Nanobody design against a carrier domain-containing protein

The target is a carrier domain-containing protein from Actinomycetes, possibly a single domain of it.

Target sequence: MTTKHLTQRQVRTWMVRRVAELLKVAPEAVSPQAVFGELGLSSLQAVQLAAELEEFTGRQISATVVYEYPTIEEAAAYAAGA

Starting nanobody, numbered sequentially along the chain: QVQLQESGGGLVQAGGSLRLSCAASGRTFLIKLMGWFRQAPGKEREFVAAINLLDGDTNYADSVKGRFTISRDNAKNTVYLQMNSLKPEDTAVYYCAASLSLDITGDWDYWGQGTQVTVSS

Modelled complex:
Amino acid sequence: MTTKHLTQRQVRTWMVRRVAELLKVAPEAVSPQAVFGELGLSSLQAVQLAAELEEFTGRQISATVVYEYPTIEEAAAYAAGA
Amino acid sequence: QVQLQESGGGLVQAGGSLRLSCAASGRTFLIKLMGWFRQAPGKEREFVAAINLLDGDTNYADSVKGRFTISRDNAKNTVYLQMNSLKPEDTAVYYCAASLSLDITGDWDYWGQGTQVTVSS
């Protein structure tokens, strides 16, 4: 049996939760379709999120991922390998 | 980098109930699974229950199905084990565990110190 890979949905759930924690808001307030800047993430928080996403997924993730894939949905798809 | 702290153990009569808590701290964003194991004196540690933090799926050992329920509190990085209809054979040290993978059958990465549950007849 091979180890299960993270799905886009699982990465999205994680990202919503983590962004909510960084912004100190409820997860329901974090739209996966909003641009990261619209959510209120600072540039420093975005770099932190990228680093944590790399650790969480075990995949190589550039510090610039939030500019290349500017919503949670897009970044989660990229991180999951979709 | 992750610390786990159990609470809620104690002495209870057979047929009774007890609720265990496990609080996670540190780099909790890395955790994908949380669960409970138990070890009775002279026996090997055995799996009790697990919850997938990413989708909420649960898994239980056959010996506890229908009597124990694992749940989580997203706001506090805390999981619970509700233990109902307790039997003397449930007597053990209960350990909280956390995994950085989704494989419930593999090795688990972080462990608590354990909390004693004693069920008297």

Every structure and binding outcome described here is a computational prediction, not a measurement.

Round 1. How does Leu53Asn + Asp55Asn, in the binder's CDR2, compare with the starting design, the first reference? Result: Predicted binding is much weaker. In the reference, binder Leu53 makes a backbone hydrogen bond to target Arg17, and binder Asp55 only grazes target Gln10. The variant has no reliable pose. Asparagine could offer the same backbone bond, so the cost may lie in loop shape or the lost negative charge.

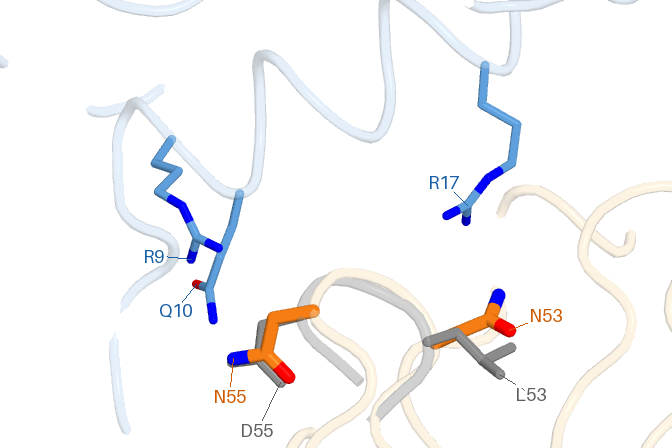
Leu53Asn + Asp55Asn overlaid on the earlier pose near target Arg9, Gln10 and Arg17, with old side chains gray, new ones orange and target residues blue. Each close-up shows one of several predicted models, with close polar atoms joined by dashes; the text follows the consensus of the predictions, so the two can differ.

Round 2. What does Phe29Val + Leu30Ile do in CDR1? Result: The pair ranks far lower. Binder Phe29 lies against target Trp14, Glu52 and Glu55, spanning two helices, and its backbone hydrogen-bonds to Trp14. Binder Leu30 rests on target Glu55. No dependable pose remains, plausibly because valine is too small to cover the ring's surface, though either mutation could contribute.

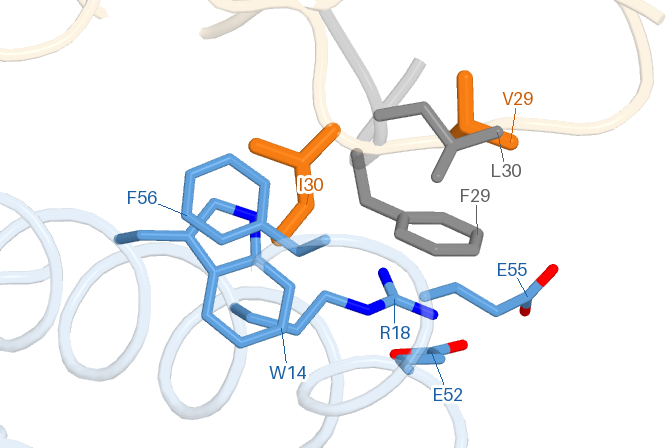
Phe29Val + Leu30Ile overlaid on the earlier pose near target Trp14, Glu52 and Glu55.

Round 3. How does Phe29Trp + Leu100Lys, in CDR1 and CDR3, fare? Result: It is predicted to strengthen binding and becomes the reference. Binder Trp29 keeps the phenylalanine's contacts and also reaches target Arg18. A broad indole suits an arginine neighbor, and binder position 100 makes no lasting contact before or after. Trp29 is thus the likelier source of the gain, although it is not tested alone.

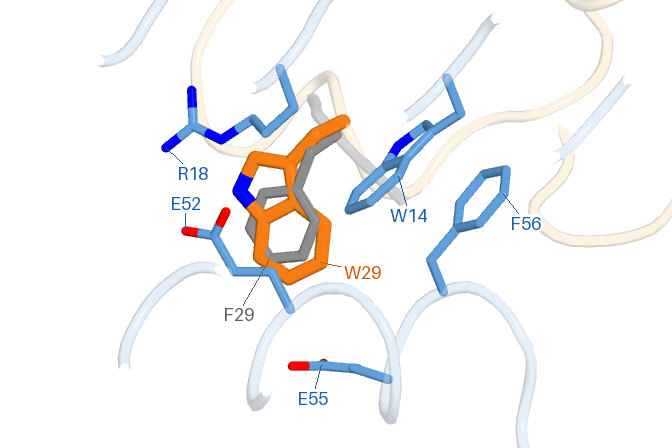
Phe29Trp with target Trp14, Arg18, Glu52 and Glu55.

Round 4. What follows from Leu53Phe + Leu54Gln in CDR2? Result: Predicted binding weakens sharply, and the complex cannot be modelled with confidence. In the reference, binder Leu54 nestles against target Gln10 and Phe56. Polar glutamine may be a poor partner for that aromatic ring, while extra bulk at binder position 53 could disturb the backbone bond to target Arg17.

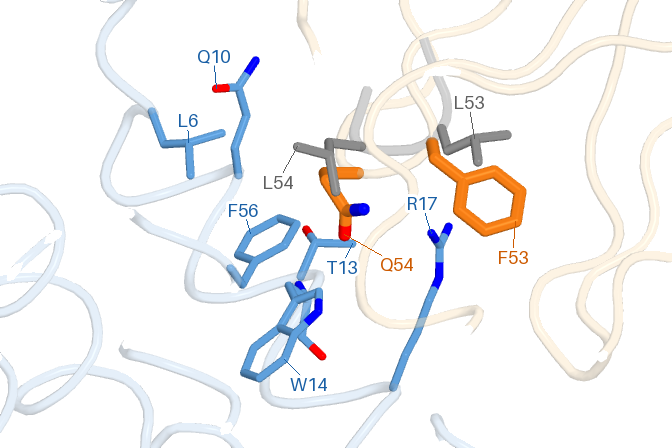
Leu53Phe + Leu54Gln with target Gln10, Arg17 and Phe56.

Round 5. Where does Trp29Tyr + Lys32Tyr, in CDR1, rank? Result: It ranks lower, and the pose shifts. Binder Lys32 lies along target Leu6 and Phe56 and hydrogen-bonds to the Phe56 backbone, whereas Tyr32 touches Phe56 and bonds to target Trp14. Tyr29 moves over to target Arg17, Arg18 and Glu21. New backbone bonds join binder Thr28 and Ile31 to target Arg17, and binder Leu54 to target Thr13. These apparently do not repay the losses, which include binder Arg27's salt bridge and Leu30's packing with target Glu55, and binder Leu53's bond to target Arg17.

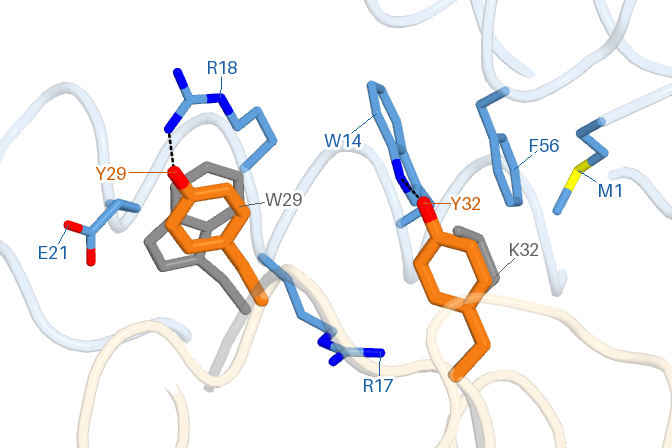
Trp29Tyr + Lys32Tyr near target Trp14, Arg17, Arg18, Glu21 and Phe56, with the old binder overlaid on the new pose.

Round 6. What is the effect of Leu30Ser + Ile31Asp in CDR1? Result: It is predicted to weaken binding greatly. Binder Ser30 gives up the leucine's packing on target Glu55 and merely brushes target Phe56, as binder position 31 does before and after. The loop probably misses its hydrophobic bulk, and the new aspartate may be unwelcome near an acidic helix.

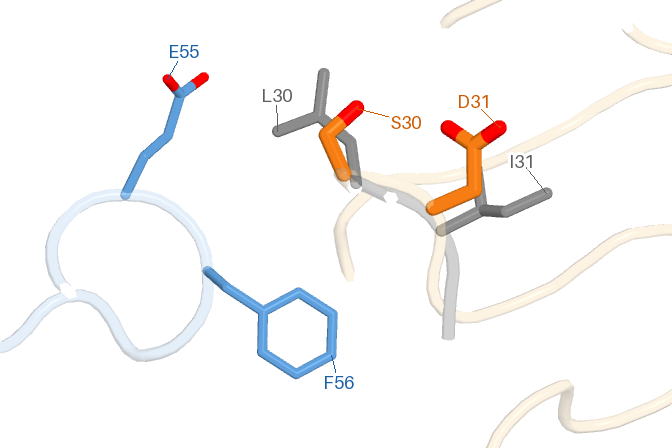
Leu30Ser + Ile31Asp with target Glu55 and Phe56.

Round 7. How does Leu30Ile + Asp55Glu, in CDR1 and CDR2, compare? Result: Predicted binding is stronger, and both mutations enter the reference. Binder Ile30 rests on target Glu55 just as leucine does. Binder Asp55 hydrogen-bonds to target Gln10 in the outgoing reference, and the longer glutamate keeps that bond while adding packing, which may explain the gain. Since Ile30 is tolerated here, Phe29Val looks the likelier cause in round 2.

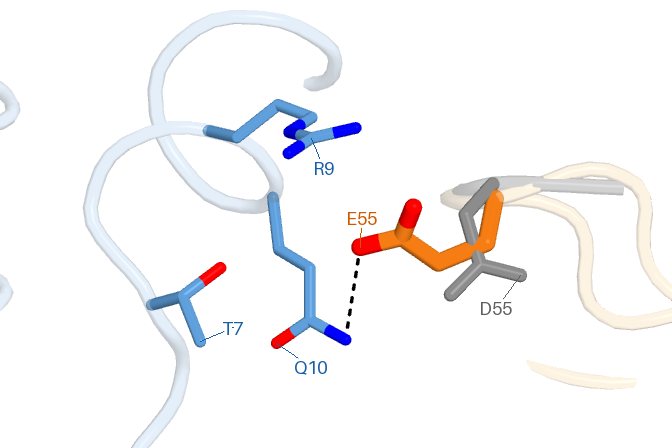
Asp55Glu with target Thr7, Arg9 and Gln10.

Round 8. What happens with Arg27Lys + Leu54Ile, in CDR1 and CDR2? Result: The variant ranks lower. Binder Lys27 retains the salt bridge to target Glu55, and binder Ile54 keeps target Gln10 and Phe56 while adding Thr13. The contacts do not explain the decline.

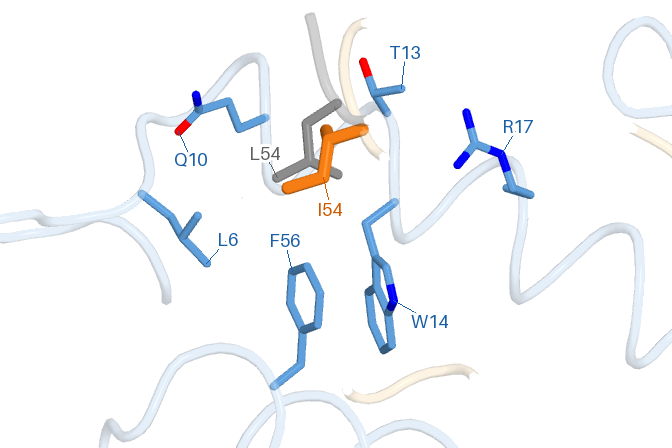
Leu54Ile with target Gln10, Thr13 and Phe56.

Round 9. How does the binder respond to Trp29Tyr + Lys32Asn in CDR1? Result: Predicted binding is far weaker, with no trustworthy pose. Asparagine is probably too short to copy binder Lys32, whose carbon chain covers target Leu6 and Phe56 and whose amine suits a backbone carbonyl. Tyrosine also offers less surface than binder Trp29 to target Trp14 and Arg18.

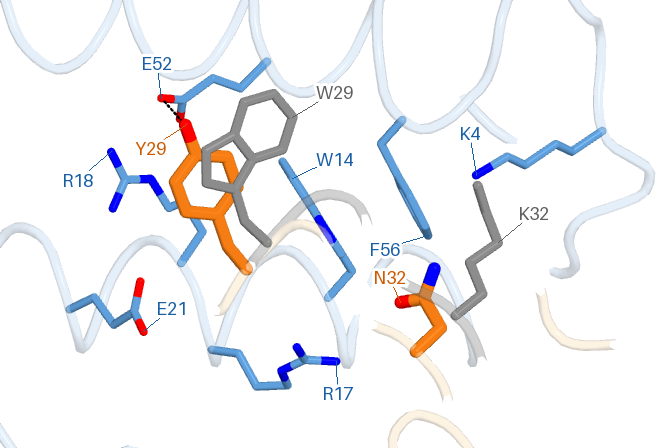
Trp29Tyr + Lys32Asn with target Trp14, Arg18 and Phe56.

Round 10. What comes of Ile30Val + Leu54Glu, in CDR1 and CDR2? Result: It ranks much lower and yields no convincing complex. Valine trims the binder side chain that rests on target Glu55. Glutamate puts a charge where binder Leu54 meets target Gln10 and Phe56, and the cost of burying it is plausibly the larger problem.

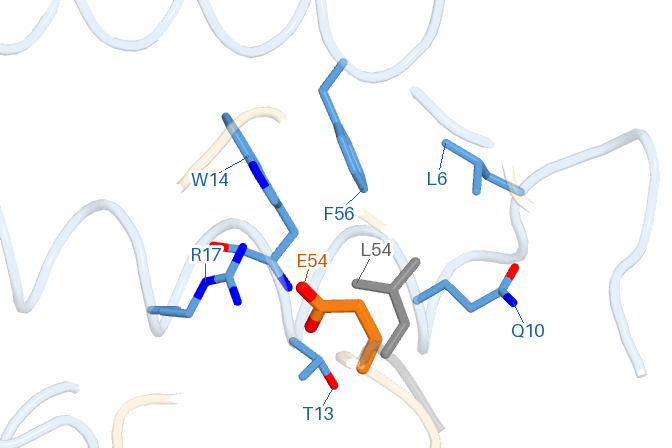
Leu54Glu with target Gln10, Trp14 and Phe56.

Round 11. How does Lys32Ala + Leu54Met, in CDR1 and CDR2, perform? Result: The pair is predicted to weaken binding. Binder Ala32 loses the lysine's hold on target Leu6 and Phe56. Binder Met54 keeps target Gln10 and Phe56 and adds Trp14, and binder Lys100 gains a backbone hydrogen bond to target Lys4. These additions seem insufficient to replace the lysine.

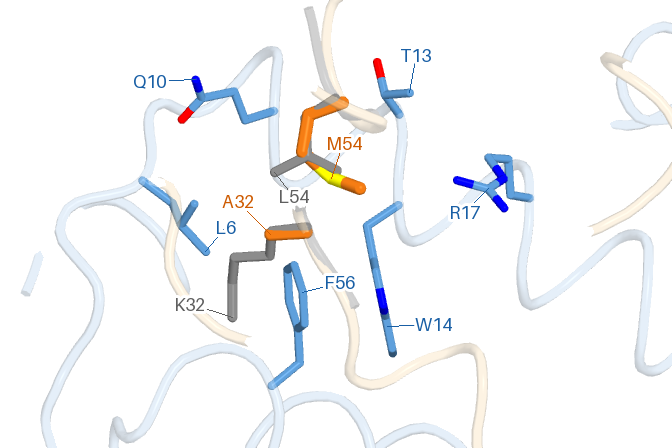
Lys32Ala + Leu54Met with target Leu6, Gln10, Trp14 and Phe56.

Round 12. What does Ile30Phe + Lys32Arg + Glu55Asn + Leu102Tyr do across the three CDRs? Result: Predicted binding drops steeply, and no pose is reliable. The mutations enlarge the binder residues facing target Glu55 and Phe56 and shorten the one bonded to target Gln10. They also put a ring at binder position 102, where leucine, initially packed on target Leu6, now only skims it and Gln10. Crowding is possible, but no single cause can be identified.

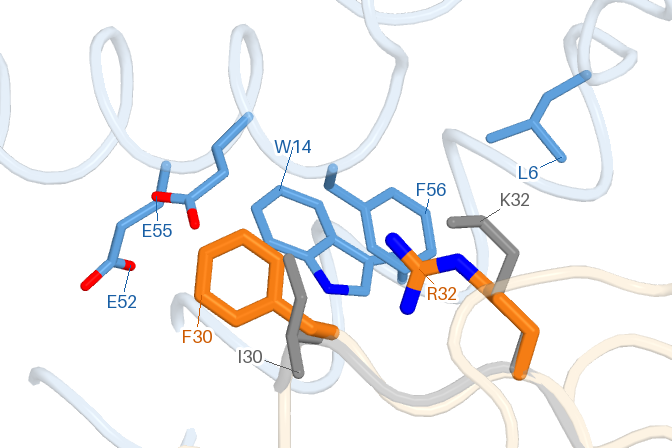
Ile30Phe + Lys32Arg overlaid on the earlier pose near target Leu6, Glu55 and Phe56.

Round 13. Where does Thr28Ser + Gly56Asp + Asp57Ser + Trp108Tyr, spread over the three CDRs, rank? Result: It ranks higher, and all four mutations are carried forward. Binder positions 28, 57 and 108 have no persistent target contact in either design. Binder Asp56 comes into light contact with target Arg17, and framework Asn74 gains a hydrogen bond to target Glu28. Moving a negative charge toward Arg17 may help, especially with binder Arg72 close to that same arginine, but no mutation is isolated.

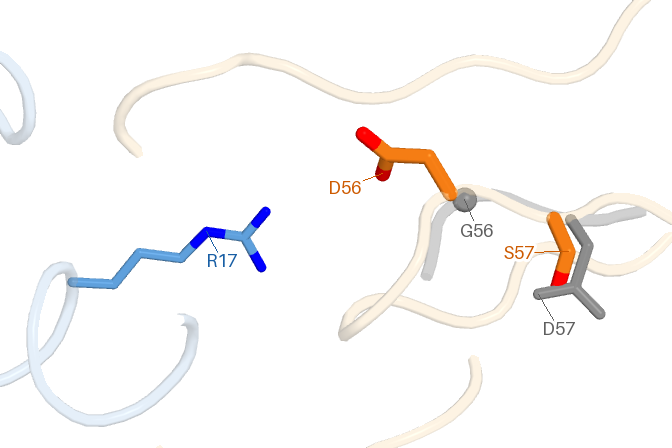
Gly56Asp + Asp57Ser with target Arg17.

Round 14. What is the outcome of Trp29Tyr + Leu102Gln, in CDR1 and CDR3? Result: Predicted binding is weaker. Binder Tyr29 preserves the contacts with target Trp14, Glu52 and Glu55 and adds a hydrogen bond to Glu55, but no longer reaches Arg18. Binder Gln102 trades the leucine's faint contacts for a hydrogen bond to target Gln10. Broad packing may be worth more here than extra polar bonds, which must compete with water.

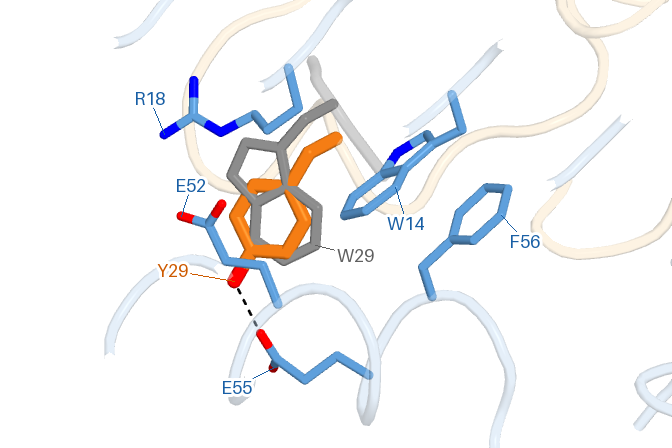
Trp29Tyr with target Trp14, Arg18, Glu52 and Glu55.

Round 15. How does Leu54Gly + Glu55Lys, in CDR2, compare? Result: It ranks far lower, without a credible pose. Glycine removes the binder side chain that covers target Gln10 and Phe56 and may loosen the loop. Lysine reverses the charge of the binder residue bonded to target Gln10, probably a poor match for a helix bearing Arg9 and Arg17.

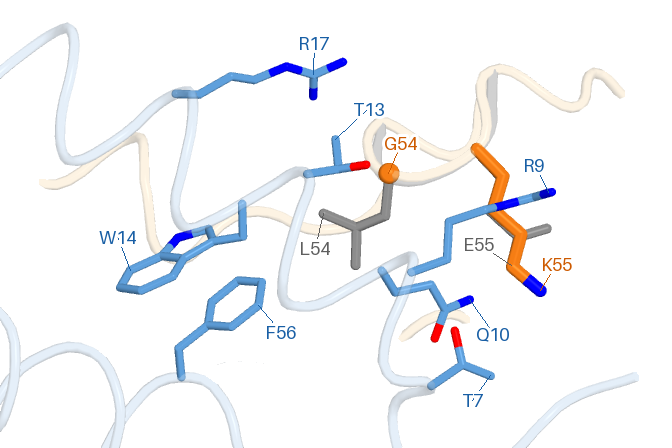
Leu54Gly + Glu55Lys overlaid on the earlier pose near target Arg9, Gln10 and Phe56.

Round 16. What follows from Lys32Ile + Leu54Phe, in CDR1 and CDR2? Result: It is predicted to weaken binding severely, and the model finds no dependable placement. Both binder positions contact target Phe56 in the reference. Isoleucine's side chain cannot bond to the Phe56 backbone, and phenylalanine may overfill the leucine's space, suggesting that hydrophobicity alone is not enough.

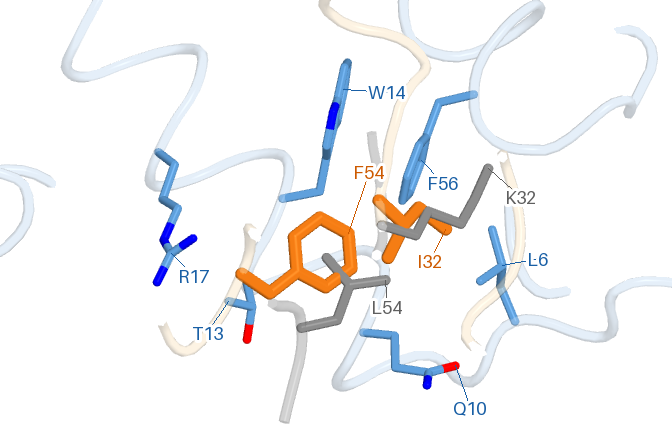
Lys32Ile + Leu54Phe with target Leu6, Gln10 and Phe56.

Round 17. How does Trp29Tyr + Lys32Tyr + Leu53Trp + Ser57Asp, in CDR1 and CDR2, fare? Result: Predicted binding is much weaker, and the pose is uncertain. The two tyrosines repeat the pair that shifts the binder in round 5. Tryptophan adds bulk where the binder backbone bonds to target Arg17, while binder Ser57 has no regular contact to lose. Several disturbances probably combine.

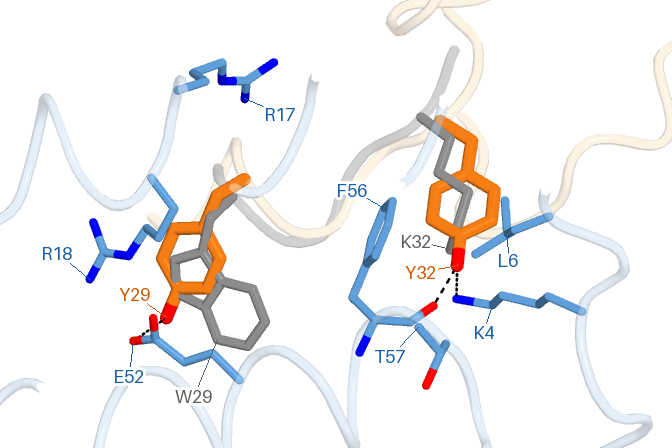
Trp29Tyr + Lys32Tyr with target Leu6, Arg17, Arg18 and Phe56.

The best design overall is the reference from round 13, which ranks far higher than the start and has a confidently predicted interface. It carries Thr28Ser + Phe29Trp + Leu30Ile + Asp55Glu + Gly56Asp + Asp57Ser + Leu100Lys + Trp108Tyr.

Final sequence: QVQLQESGGGLVQAGGSLRLSCAASGRSWIIKLMGWFRQAPGKEREFVAAINLLEDSTNYADSVKGRFTISRDNAKNTVYLQMNSLKPEDTAVYYCAASKSLDITGDYDYWGQGTQVTVSS

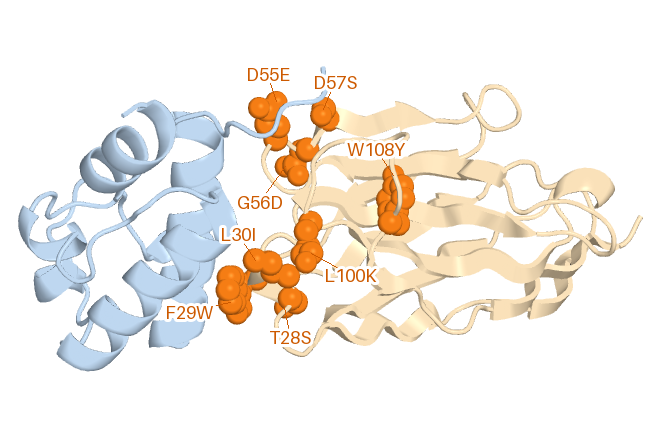
The final complex, with the target pale blue, the binder pale orange and side chains that differ from the start as orange spheres.

The predictions favor a binder that grips this target's helices through CDR1 and CDR2, though mutations are only tested in groups, so each preference is an inference. In CDR1, they favor tryptophan at position 29 to span target Trp14, Arg18, Glu52 and Glu55. Arg27 supplies a salt bridge to target Glu55, and isoleucine or leucine at position 30 packs on the same residue. Position 32 is best served by lysine, which both covers target Leu6 and Phe56 and bonds to the Phe56 backbone.

In CDR2, the predictions favor leucine at position 53, whose backbone bonds to target Arg17, and at position 54, against target Gln10 and Phe56. Binder position 55 suits a glutamate that reaches target Gln10. An aspartate at binder position 56 near target Arg17, and framework Asn74's bond to target Glu28, may add support.

The changes to avoid, according to the predictions, are a smaller side chain at binder position 29, polar residues at 30 and 31, loss of the acid at 55, and replacement of Lys32, Leu53 or Leu54, since every variant that replaces one of those three ranks lower. Extra hydrogen bonds do not appear to make up for lost packing.